# A nanobody against a Pristionchus C-type lectin

The nanobody covers a helix rich in aromatic side chains, along with neighbouring loops, on a C-type lectin from Pristionchus. The sequence shown may be just one domain of that protein.

Target: MQTLSLLAVLASVAAACEWGWEKYKGSCYRLQSRTNTWTIHNFECVYEGGTLASIKSEGENEFIRRLAHGRDVYIGGASFGYSWEWADHSSFYGYSNWADESESYPPRGKPCISMNSYGQWEAHCCANPPRAAVCVRRW

Starting nanobody: QVQLQESGGGLVQAGGSLRLSCAASGNISGIGNMGWYRQAPGKEREFVAGILGSVTAYADSVKGRFTISRDNAKNTVYLQMNSLKPEDTAVYYCAAVQSETREVYWGQGTQVTVSS

This is the structural model for those sequences.
Amino acid sequence: MQTLSLLAVLASVAAACEWGWEKYKGSCYRLQSRTNTWTIHNFECVYEGGTLASIKSEGENEFIRRLAHGRDVYIGGASFGYSWEWADHSSFYGYSNWADESESYPPRGKPCISMNSYGQWEAHCCANPPRAAVCVRRW
Amino acid sequence: QVQLQESGGGLVQAGGSLRLSCAASGNISGIGNMGWYRQAPGKEREFVAGILGSVTAYADSVKGRFTISRDNAKNTVYLQMNSLKPEDTAVYYCAAVQSETREVYWGQGTQVTVSS
Repeated sequence: MQTLSLLAVLASVAAACEWGWEKYKGSCYRLQSRTNTWTIHNFECVYEGGTLASIKSEGENEFIRRLAHGRDVYIGGASFGYSWEWADHSSFYGYSNWADESESYPPRGKPCISMNSYGQWEAHCCANPPRAAVCVRRW
Repeated sequence: QVQLQESGGGLVQAGGSLRLSCAASGNISGIGNMGWYRQAPGKEREFVAGILGSVTAYADSVKGRFTISRDNAKNTVYLQMNSLKPEDTAVYYCAAVQSETREVYWGQGTQVTVSS
């Protein structure tokens, strides 16, 4: 009769994010608090088992805003040509939260996306100023 | 689901060249975010070079000496390492991101040793 609690504990541990990562709806997120370029952050996220965060819903956007603790952070959006793409190559179609909707078309010279303290997306240079960033690992 | 196999490591004298390969196999559809990392004895693993779509990036310590390239037909990424220095001695690891699952895969690593 006492074996059920051990199996429940093992199942619970298997579903948890690793220490230092925060869970939201089946994914794990981490603030990269040291400032760096967008590109270096992406490959540091890959080292950690993820990518720079793609954002697919208002709820995910709000979770990431809170994780950033009022800092401007790079997220996984970048322009590799005429359109925005996510670093994980998932579809960019759908949810967006642009501070200035005209930036939904990538402005010249600003090929990287950051999130401001209000959770809104802004196009910026990928290197200046260097920023913190948010990584995601999907399950 | 995805296996990465590094090759091309070995022993080379300072000033020499090596070319590393990382071949992806298994469920490789949508792999486009790939990179090279290295770990020297007693040091943390560090980023070396990466390719994401058509964009490449390099660590400052290797800029101008190393070139990353990709053969999409073979799902293979190459790291051409020129003007090698003893400081480049490390195990070199390949990583790739699978776009459908967004999972990151690692190879087993290949040793590069640069003698002075």

Residues are numbered sequentially along each chain, without an antibody numbering scheme. Framework residues of the nanobody lie along the target's helix, around F43 and Y47, while its CDR loops reach the target's F80 and the stretch from A87 to H89. Every structure here is computed, and every change in binding is a model's prediction rather than a measurement.

Each design is compared with the working design, the best so far, which is initially the starting nanobody. All mutations are in the binder.

## The CDRs around the target's H89

How does a design with G35->R + L52->F compare with the start?

It comes out behind in the prediction. In CDR1, G35 only grazes the target's F43, while L52 in CDR2 rests against the target's W38, F80, A87 and H89. The model cannot place the variant reliably. Either larger side chain might crowd the interface, but their effects cannot be separated.

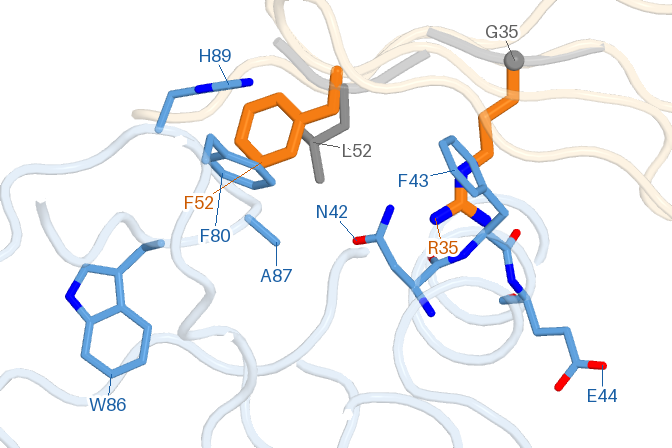
G35->R + L52->F laid onto the earlier design's pose near the target's F43, F80 and H89, with old side chains gray, new ones orange and target residues blue. Each close-up shows one of several predicted models, with close polar atoms joined by dashes; a bond that most other predictions lack is treated as absent in the text.

What happens with S99->W in CDR3?

The prediction puts this design behind. The small serine sits against the target's H89, and with tryptophan the binding position becomes uncertain. There may be too little room for a double ring.

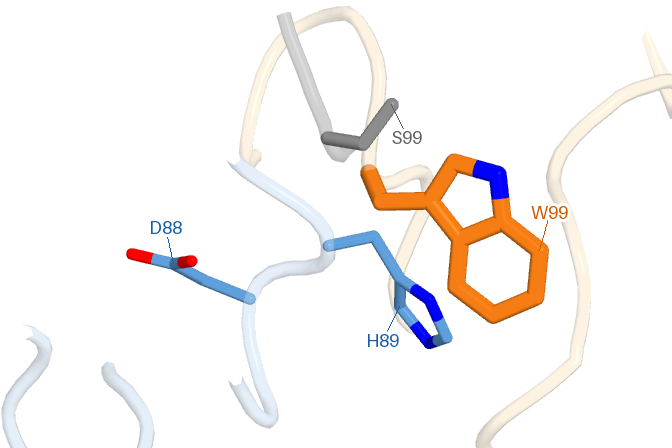
S99->W beside the target's D88 and H89.

What does L52->I + R102->K do?

It comes out far ahead in the prediction and becomes the working design. Isoleucine, which branches closer to the backbone, keeps the target's W38, F80 and A87 but trades H89 for F43. In CDR3, lysine loses arginine's salt bridge to the target's D88, but also its close approach to the like charges of the target's K56 and R138. The binder's N33 gains a backbone hydrogen bond with the target's H89. Better hydrophobic fit or less repulsion could each contribute.

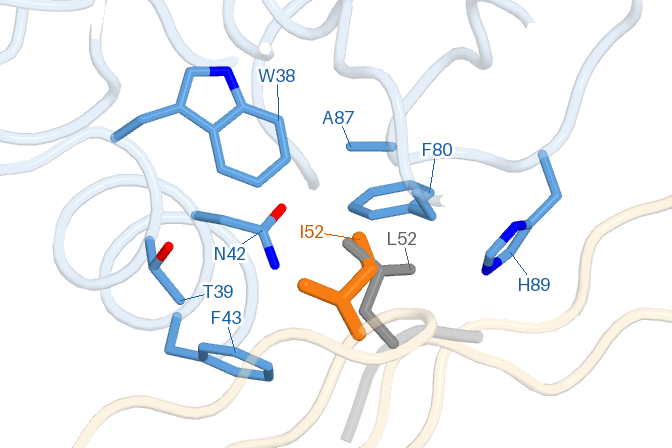
L52->I among the target's W38, F43, F80, A87 and H89.

## CDR2 beside the target's F80

Where does V55->F leave the design?

Far ahead in the prediction, and the mutation is carried forward. Valine reaches only the target's T39 and F80. Phenylalanine leaves T39 and spreads across the target's W38, A78, F80, P111, C112 and C126. Covering this largely nonpolar patch with a ring probably accounts for the gain, which comes even though the binder's N33 loses its new bond to the target's H89.

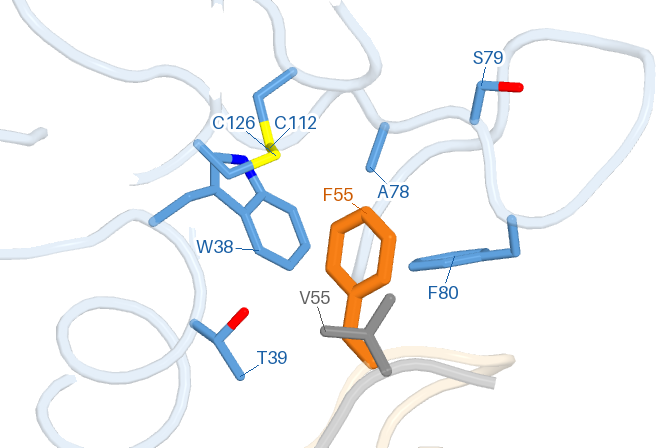
V55->F with the target's W38, A78, F80, C112 and C126.

What about S54->G, next door?

The prediction is about level, so serine stays. S54 hydrogen-bonds to the backbone of the target's F80, whereas glycine hardly meets that residue. The bond seems to add little, perhaps because water can replace it.

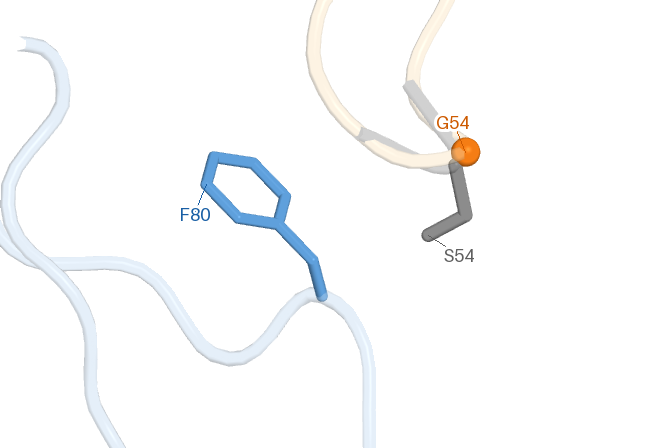
S54->G next to the target's F80.

## CDR1 and CDR2 near the target's F43

How does N33->A + I51->V fare?

This design falls far behind in the prediction, with no dependable placement on the target. In CDR1, N33 lies against the target's F43 and hydrogen-bonds to its N42 and the backbone of its A87. I51 in CDR2 merely brushes F43. Losing the asparagine's amide is the likelier cause, though neither mutation is tried alone.

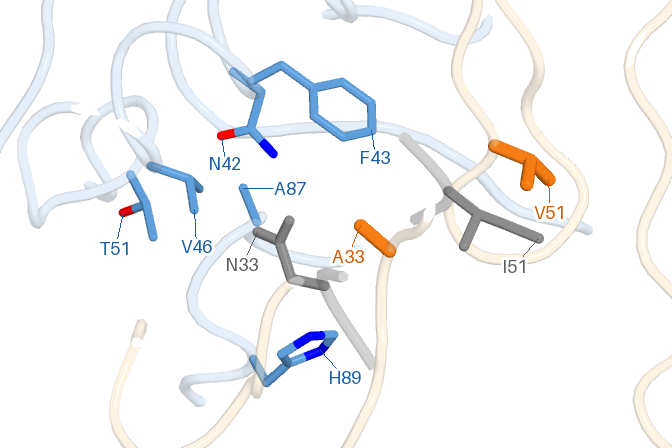
N33->A + I51->V near the target's N42, F43 and A87.

What follows from I51->G + F55->N?

The pair comes out behind in the prediction. Position 51 remains at the fringe of the target's F43, but the small, polar N55 keeps only the target's F80 from the patch that phenylalanine covers. The binder's S54 loses its hydrogen bond, while its I52 picks up the target's H89. The uncovered patch is a plausible cause, although glycine may also loosen CDR2.

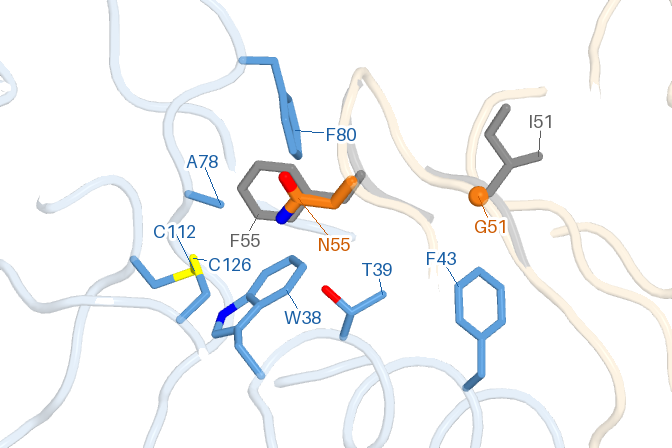
I51->G + F55->N with the target's W38, F43, F80 and C126.

## CDR2 and CDR3 at the target's loops

Does S54->G + K102->R change the picture?

The prediction hardly moves, and the working design stands. G54 again gives up the bond to the target's F80. Arginine restores both the salt bridge with the target's D88 and the like-charge approach to its R138, which may offset each other. Since S54->G alone is neutral, position 102 seems to accept either basic residue. That points indirectly to I52 as the main source of the earlier paired gain.

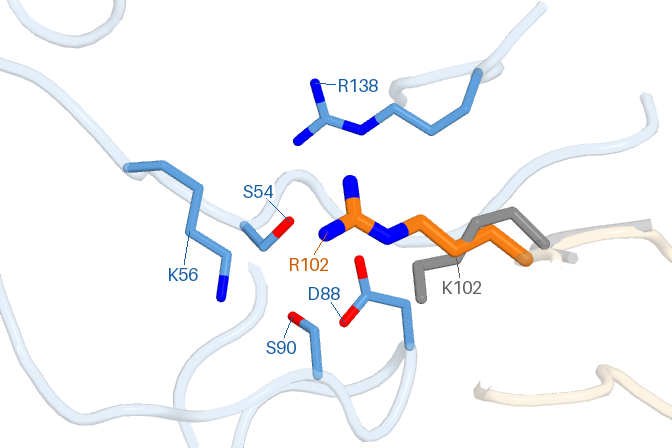
K102->R near the target's K56, D88 and R138.

## The start of CDR2

How does I51->L compare?

It finishes roughly even in the prediction and is not kept. Both side chains make only glancing contact with the target's F43, so exchanging one hydrophobic shape for another changes little at the interface.

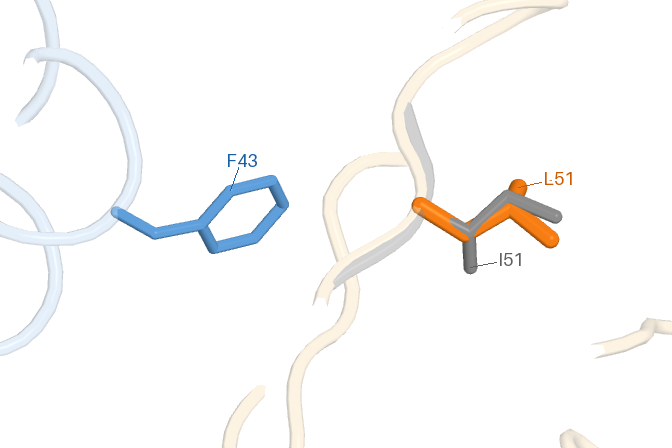
I51->L near the target's F43.

And G50->Y, one position earlier?

The prediction places it far behind. Glycine just skims the target's F43, and with tyrosine the model finds no convincing arrangement of the complex. A bulky ring probably cannot fit so close to the helix, so sparse contact need not mean spare room.

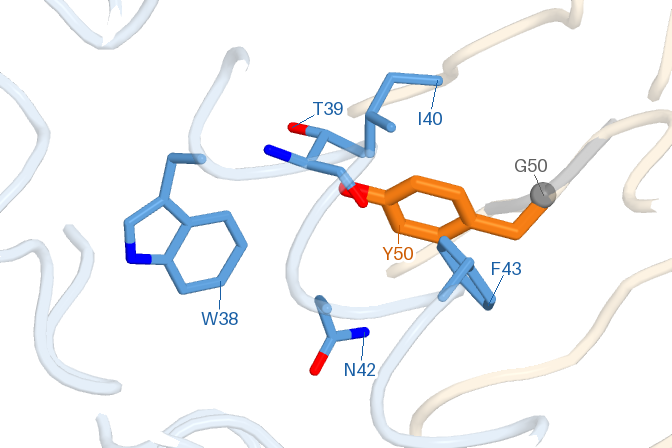
G50->Y laid onto the earlier design's pose, facing the target's W38, T39, I40, N42 and F43.

## Between the target's F80 and H89

What is the effect of G32->S in CDR1?

The design comes out about even in the prediction, and glycine remains. G32 makes slight contact with the target's H89, and serine adds only an equally slight one with its A87. This position appears to be peripheral.

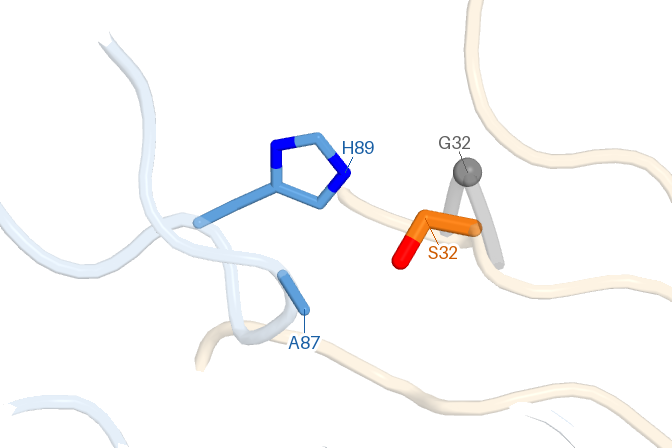
G32->S beside the target's A87 and H89.

How does the design respond to I52->W?

It drops far behind in the prediction. Tryptophan adds the target's A78, E85, W86 and H89, hydrogen-bonding to the last, but loses its F43. The neighbours change too: the binder's S54 loses its hydrogen bond, and its F55 trades the target's W38 for S79. The large ring seems to displace CDR2, at a cost the extra contacts do not repay.

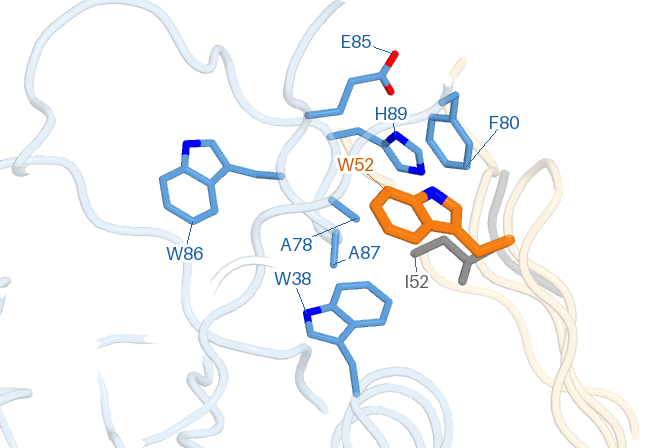
I52->W among the target's W38, F80, E85, W86, A87 and H89.

What does F55->E bring?

Glutamate comes out behind in the prediction. Like asparagine at this position, it retains only the target's F80. Elsewhere, the binder's N33 regains its backbone bond with the target's H89, and its V104 meets the target's G50. These evidently fall short of replacing the ring, which suggests that the patch prefers a broad nonpolar partner.

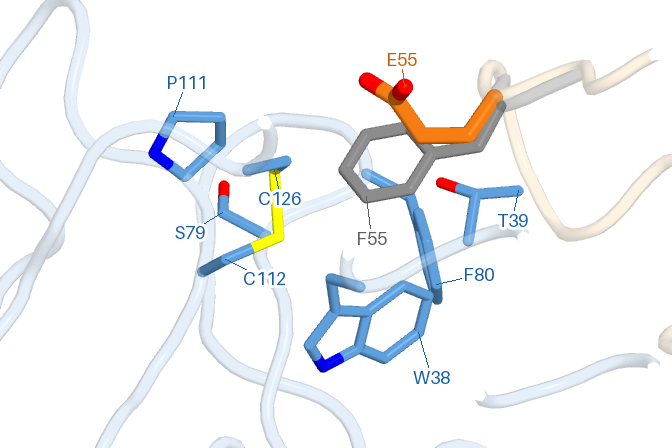
F55->E with the target's W38, F80, P111, C112 and C126.

## Along the target's helix and adjoining loops

Where does G32->L + Y58->D land?

About level in the prediction, leaving the working design unchanged. Leucine settles against the target's F80 and H89, while position 58 in CDR2 scarcely reaches the target's I40 as either tyrosine or aspartate. Both sites look tolerant, although opposing effects could be cancelling.

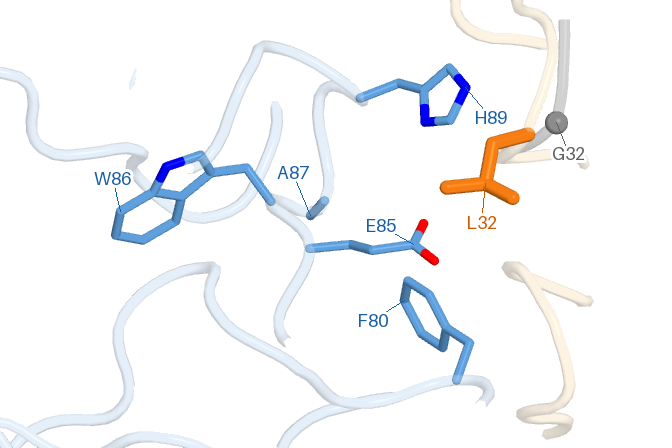
G32->L beside the target's F80 and H89.

What comes of G35->N + S99->A?

This design ends up far behind in the prediction. N35 makes fuller contact with the target's F43 than glycine does, A99 still meets the target's H89, and the binder's Y37 gains a hydrogen bond to the backbone of the target's Y47. These contacts do not explain the drop, and it cannot be assigned to either mutation.

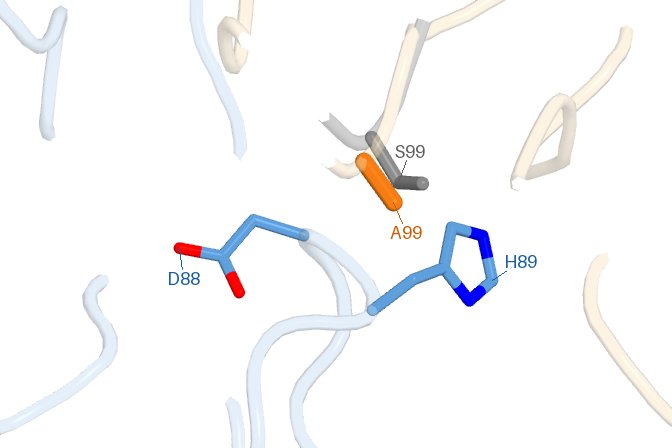
S99->A beside the target's D88 and H89.

## The whole interface

The best design overall carries L52->I + V55->F + R102->K. It comes out far ahead of the start in the prediction, and its interface is modelled with confidence.

Final nanobody: QVQLQESGGGLVQAGGSLRLSCAASGNISGIGNMGWYRQAPGKEREFVAGIIGSFTAYADSVKGRFTISRDNAKNTVYLQMNSLKPEDTAVYYCAAVQSETKEVYWGQGTQVTVSS

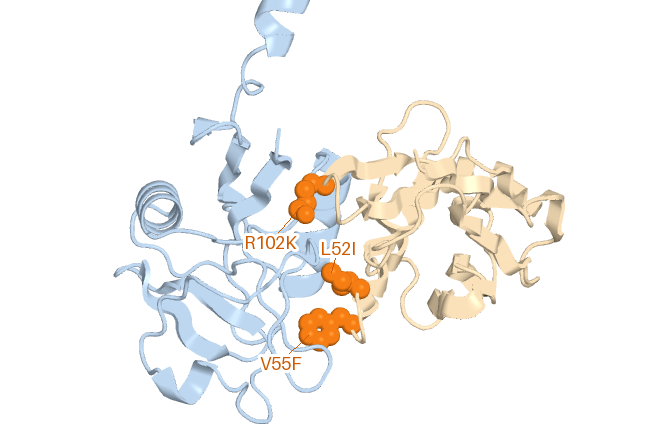
The final complex, with the target pale blue, the binder pale orange and the side chains that differ from the start as orange spheres.

The predictions favor a nonpolar CDR2 with the right bulk in each place. Binder position 55 does best with an aromatic ring over the target's W38, F80 and adjoining patch, while position 52 suits a compact isoleucine between the target's F43 and F80. The binder's N33 appears worth keeping for its hydrogen bonds. Its framework residues Y37, R45, F47 and W106 cover the target's helix, helped by V97 and V104 in CDR3, though none of these is tested by mutation.

Binder position 102 accepts lysine or arginine near the target's D88, and positions 32, 54 and 58 appear flexible, as does 51 for a similar hydrophobic residue. The predictions argue against large rings at binder positions 50, 52 and 99, and against polar or charged replacements at 55. Glycine is the safer choice at 35, although the evidence there comes only from paired mutations.